User: The target is the serine/threonine-protein kinase RsbW from Micromonosporaceae: MDEAEVIEVQVPVDPAYLAVLRTAAAGLATRLRFTLGEIEDLRIAVDEAAAMLIAGGGKGPSGGGIAPGAEMTCRFDVTEADVTVSVSVPGTGRLLGTDTIPWRVLNALTGTVSTRESESSTTITLVKNRTDGND

The starting minibinder is: SAEERERERQRLLRQMERAEERMDRLMARIRAKGGNASEEERAELFAMTAEMIKLLPRLKRVED

A model of the two together, with the target as the first chain:
Amino acid sequence: MDEAEVIEVQVPVDPAYLAVLRTAAAGLATRLRFTLGEIEDLRIAVDEAAAMLIAGGGKGPSGGGIAPGAEMTCRFDVTEADVTVSVSVPGTGRLLGTDTIPWRVLNALTGTVSTRESESSTTITLVKNRTDGND
Amino acid sequence: SAEERERERQRLLRQMERAEERMDRLMARIRAKGGNASEEERAELFAMTAEMIKLLPRLKRVED
Repeated sequence: MDEAEVIEVQVPVDPAYLAVLRTAAAGLATRLRFTLGEIEDLRIAVDEAAAMLIAGGGKGPSGGGIAPGAEMTCRFDVTEADVTVSVSVPGTGRLLGTDTIPWRVLNALTGTVSTRESESSTTITLVKNRTDGND
Repeated sequence: SAEERERERQRLLRQMERAEERMDRLMARIRAKGGNASEEERAELFAMTAEMIKLLPRLKRVED
């Protein structure tokens, strides 16, 4: 039975704390024996996803504001073959368009990117598989 | 005081930045060797993340 391990990190919705999320991703990927390139890819993907949510929810002219003191949650669901990362901010802000360079980067780094908007939160979900080069 | 909290926040953020720089240098060294991290290098990477995680409660405390 393929049972997922779950790790969550909560930080203020503030660019100054992105280093915490990048480091959590790197440490987890290292523990999971990802290659150096995969570790770097996951760090970049988490950083970009979180930055997009901060920009779209907290500072964008078209989105709803994020309440002062709000926290961003980064959840890692870990299996033997992949990591699913969900980055969420509270609120109903709009994300940048999916045809933008940041979205293309996320998709290239992870292979799977999706969004979910609810009444209470906006979430970007990434799935990072390990490179399938083992014969 | 508020000034003491802000000074501590800046100190902790600098500590976090320095730790990430050390991690980046290690990763660059591994890349220069061909990208295959040894067990010792992987343990070092993991230890660096543990150090940064220990800073998080202190950072949250000064956010008040």

How does it sit?

Expert: Every structure and effect described here is computed, not measured. Two binder helices lie against the target. On the first, Glu20, Asp24 and Arg31 form salt bridges with the target's Arg22, Arg43 and Glu40 patch, while Met27 and Ile30 meet target Leu36. The second follows the target helix from Tyr17 to Arg31 and reaches the loop at Arg33.

User: Is aspartate in place of binder Glu63 likely to hurt the interaction?

Expert: No, the predicted interaction stays about the same. The shorter acid keeps its hydrogen bond to target Tyr17 but leaves target Pro12, and binder Arg9 loses its own bond to that tyrosine. The start remains the running best.

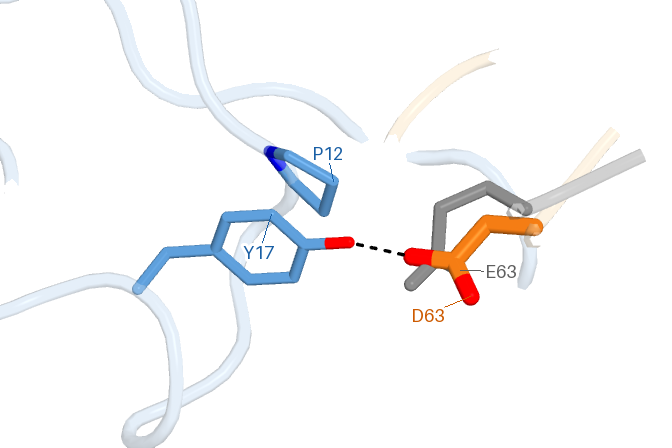
Aspartate in place of Glu63, with the old side chain gray, the new one orange, and target Pro12 and Tyr17 blue. The close-ups each come from a single predicted structure, whose polar contacts are dashed; the text follows the consensus of the predictions, so the two can differ.

User: Would I regret ordering serine in place of Met16, leucine in place of Ile30, phenylalanine in place of Leu56 and isoleucine in place of Glu63 together?

Expert: Probably; predicted binding gets worse. The original residues touch target Val20, Leu36, Pro12 and Tyr17. This candidate cannot be placed reliably, so no single substitution takes the blame.

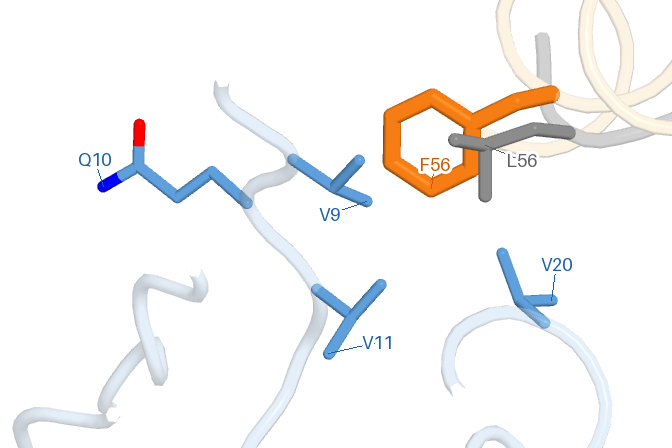
Phenylalanine in place of Leu56, with target Val9, Gln10, Val11 and Val20.

User: Does leucine in place of Ala37 reduce the binder's hold?

Expert: No, the modelled hold becomes firmer. Alanine, in the loop between the binder's helices, has no lasting target contact. Leucine reaches target Leu36, plausibly burying more hydrophobic surface, and binder Thr49 picks up target Ala24. This becomes the running best.

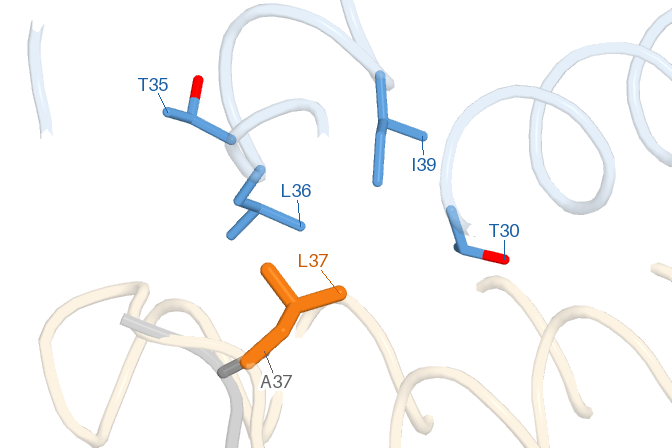
Leucine in place of Ala37, with target Thr30, Thr35, Leu36 and Ile39.

User: Tryptophan in place of Arg42 would impair recognition. True?

Expert: True, recognition is predicted to suffer. Both side chains rest against target Thr30 and Arg33, but tryptophan loses the hydrogen bonds to the target backbone at Thr30 and Phe34. That may outweigh removing a positive charge beside target Arg33.

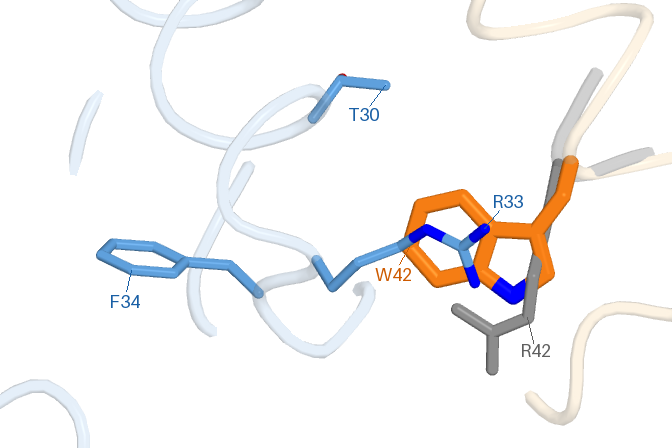
Tryptophan in place of Arg42, with the old binder overlaid on the new pose, and target Thr30, Arg33 and Phe34.

User: What is your verdict on leucine in place of Asp24, tyrosine in place of Arg42, tryptophan in place of Phe46 and glycine in place of Ala47: help, hindrance or neither?

Expert: A predicted help. Tyr42 hydrogen-bonds to the target backbone at Arg33 and Phe34 without arginine's like charge. Trp46 covers target Gly27 as well as Arg31. Leu24 gives up the salt bridge to target Arg43, and position 47 stays off the interface. The credit cannot be divided, and all four enter the running best.

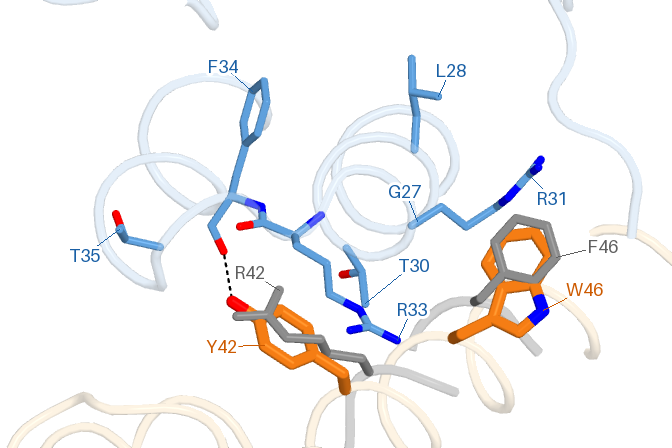
Tyrosine in place of Arg42 and tryptophan in place of Phe46, with target residues including Gly27, Arg31, Arg33 and Phe34.

User: Is phenylalanine in place of Ile53 likely to hurt the interaction?

Expert: No, it is expected to stay about level. The ring reaches target Ile7 and Ala24, where isoleucine has no steady partner, while binder Lys60 loses its salt bridge to target Glu71. These may offset each other. The running best stands.

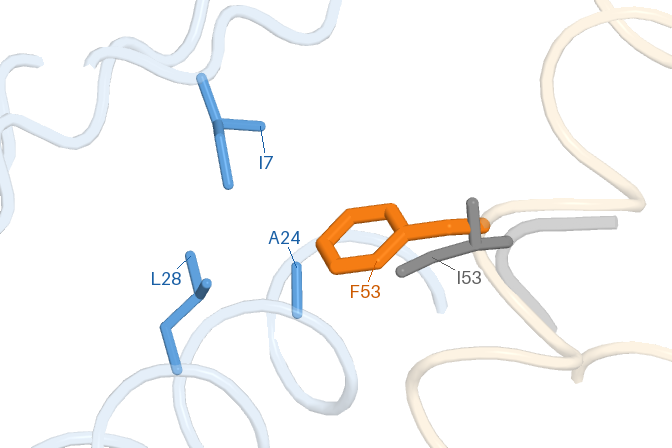
Phenylalanine in place of Ile53, with target Ile7, Ala24 and Leu28.

User: Would I regret combining alanine in place of Glu21, phenylalanine in place of Ile53 and leucine in place of Glu63?

Expert: No, predicted binding improves. Phe53 again meets target Ile7 and Ala24, and Leu63 trades a hydrogen bond with target Tyr17 for nonpolar contact with Pro12. Neither residue at 21 engages the target. Since Phe53 alone changes little, one or both companions seem to matter. All three carry forward.

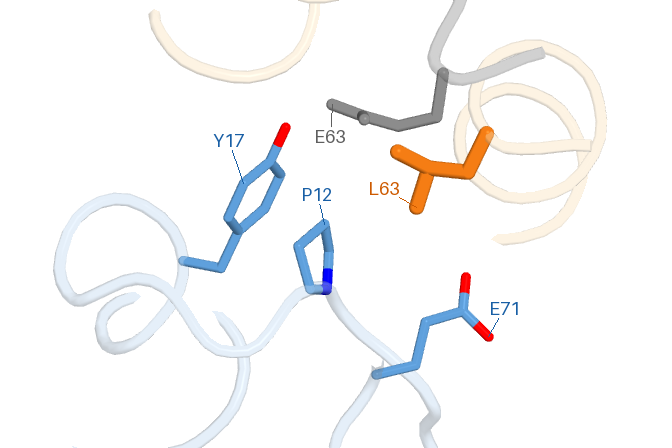
Leucine in place of Glu63, with target Pro12, Tyr17 and Glu71.

User: Does phenylalanine in place of Leu56, on its own, reduce the hold?

Expert: Yes, the computed hold is reduced. Either residue touches target Val20, but packing is lost between binder Glu20 and target Arg22, and between binder Leu24 and target Arg43. The bulkier ring may shift the binder.

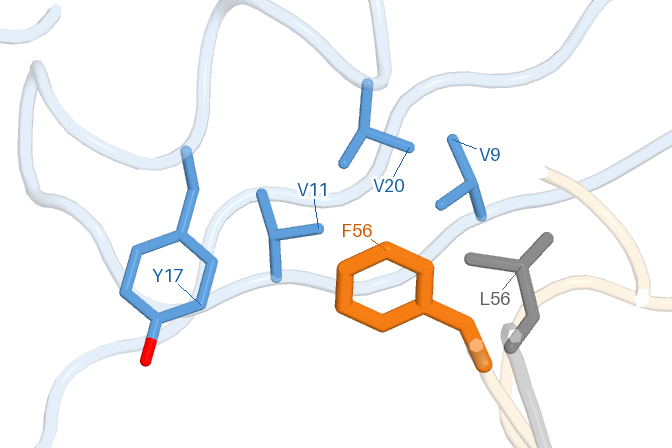
Phenylalanine in place of Leu56, with target Val9, Val11, Tyr17 and Val20.

User: Leucine in place of Met52 would impair recognition. True?

Expert: Not true; predicted recognition stays steady. Leucine keeps target Thr23 and exchanges Val20 for Ala24, so either hydrophobic side chain appears to serve. The running best keeps methionine.

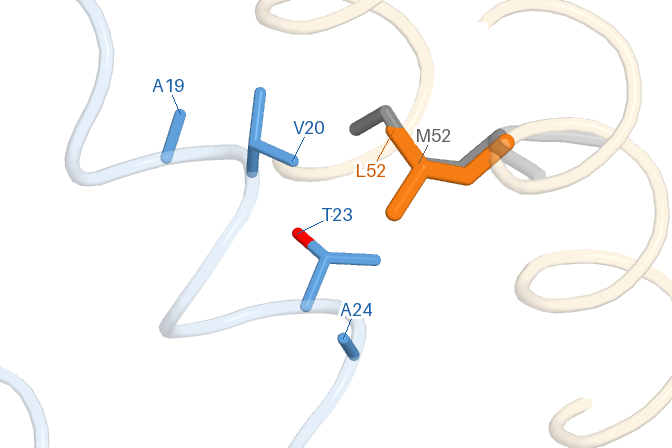
Leucine in place of Met52, with target Ala19, Val20, Thr23 and Ala24.

User: Is threonine in place of Leu13 a help, a hindrance or neither?

Expert: A hindrance, as modelled. Leucine, on the binder's first helix, lies against target Tyr17, whereas threonine only grazes it and Ala16. A smaller, polar side chain probably covers that ring less well.

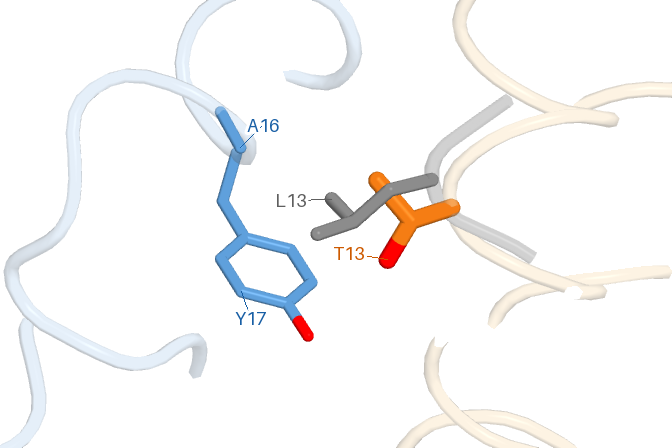
Threonine in place of Leu13, with target Ala16 and Tyr17.

User: Is glutamine in place of Tyr42 likely to hurt the interaction?

Expert: Yes, it is predicted to hurt. Glutamine hydrogen-bonds to target Arg33 but loses tyrosine's packing and its bond to the target's Phe34 backbone. Binder Glu39 also loses its salt bridge to target Arg33. Tryptophan lacks the same backbone bond, which suggests that it matters.

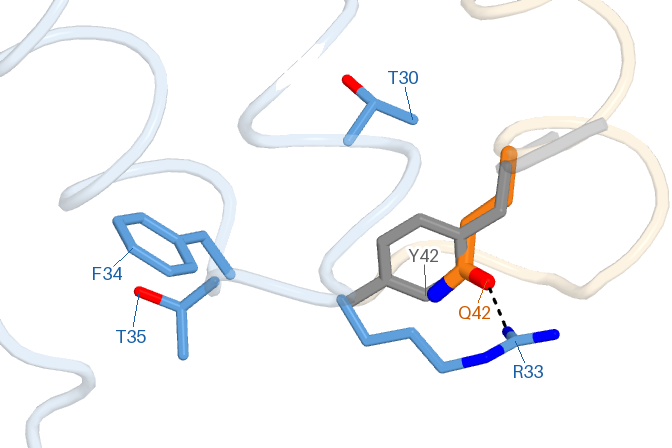
Glutamine in place of Tyr42, with target Thr30, Arg33, Phe34 and Thr35.

User: Would I regret ordering arginine in place of Leu24?

Expert: Not really; computed binding is about unchanged. Leucine leans on target Arg43, while arginine hardly meets it, perhaps limiting repulsion between the like charges. Leucine stays.

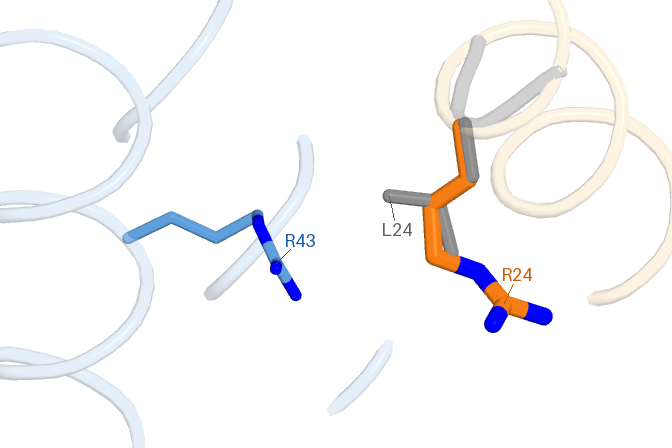
Arginine in place of Leu24, with target Arg43.

User: Do glutamine in place of Glu20, alanine in place of binder Arg31 and phenylalanine in place of Tyr42 together reduce the hold?

Expert: Yes, the predicted hold is greatly reduced. The candidate removes the charges pairing with target Arg22, Arg43 and Glu40, along with the hydroxyl available to bond with the target's loop backbone. Losing these polar anchors is a plausible cause, but no dependable bound arrangement emerges, and their separate costs are unknown.

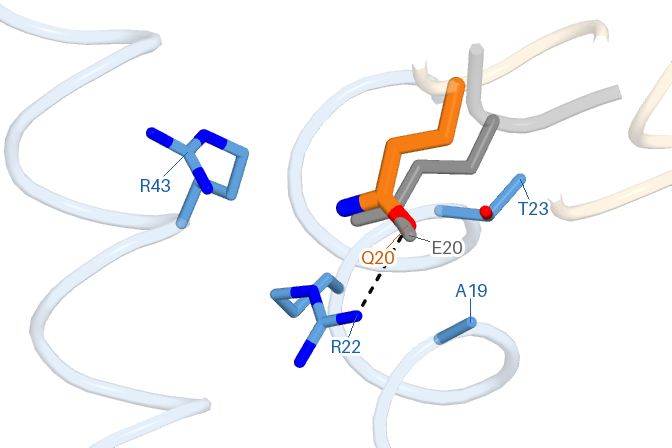
Glutamine in place of Glu20, with target Ala19, Arg22, Thr23 and Arg43.

User: Valine in place of Leu24 would impair recognition. True?

Expert: Not true; modelled recognition is much the same. The shorter valine only brushes target Arg43, again suggesting that leucine's contact there contributes little. The running best is unchanged.

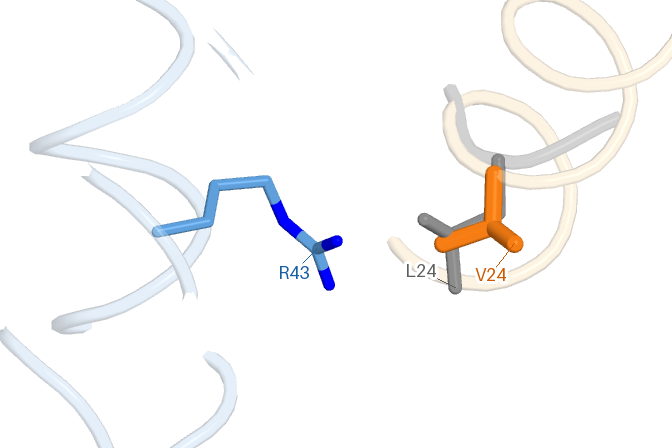
Valine in place of Leu24, with target Arg43.

User: What is your verdict on alanine in place of Pro57: help, hindrance or neither?

Expert: A help, by prediction. Neither residue steadily touches the target, but proline disrupts helical hydrogen bonding, so alanine may let the second helix settle better. Binder Met52, Phe53 and Leu56 gain contacts with target Ala19, Val9 and Val11, respectively. This becomes the running best.

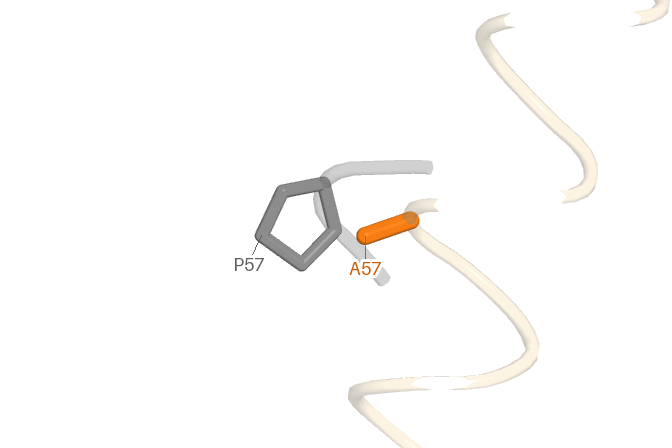
Alanine in place of Pro57, with no target residue near enough to draw.

User: Is valine in place of Thr49 likely to hurt the interaction?

Expert: Yes, the interaction is expected to weaken. Valine has a similar shape and still sits against target Thr23 and Gly27, but lacks the hydroxyl that bonds to the Thr23 backbone. That lost bond is the likely cost.

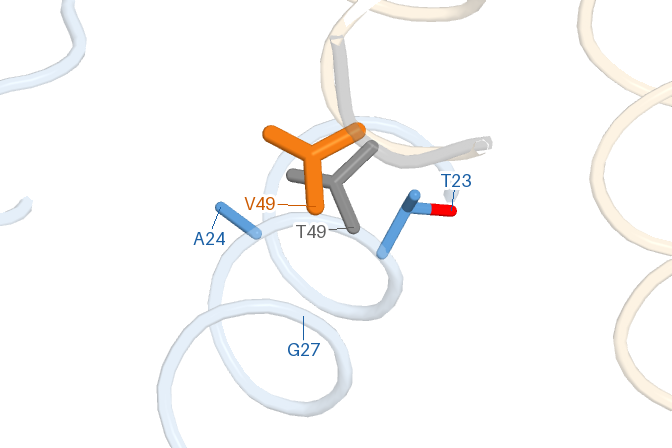
Valine in place of Thr49, with target Thr23, Ala24 and Gly27.

User: Which design is best overall, and what does this target want?

Expert: The best is the candidate that adds Ala57: SAEERERERQRLLRQMERAEARMLRLMARIRAKGGNLSEEEYAELWGMTAEMFKLLARLKRVLD

It also carries Ala21, Leu24, Leu37, Tyr42, Trp46, Gly47, Phe53 and Leu63. Its interface is confidently modelled, and its predicted binding is far better than the start's.

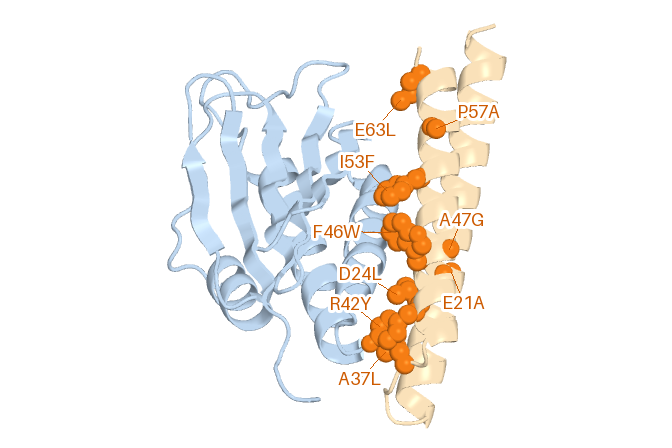
The final complex, with the target pale blue, the binder pale orange and side chains that differ from the start as orange spheres.

The predictions favor a hydrophobic face with well-placed polar anchors. Binder Leu13 covers target Tyr17, and binder Leu37 covers target Leu36. Position 49 favors threonine's hydroxyl, and position 42 a side chain that both packs and bonds to the target's loop backbone, as tyrosine does. Trp46, Phe53 and Leu63 extend the nonpolar face, though their gains appear only in combinations. The charges of binder Glu20 and Arg31 look worth keeping, also on combined evidence.

Position 24 tolerates varied side chains, and 52 accepts methionine or leucine. The predictions disfavor proline within the helix at 57, phenylalanine at 56, threonine at 13, valine at 49, tryptophan or glutamine at 42, and stripping several polar anchors at once.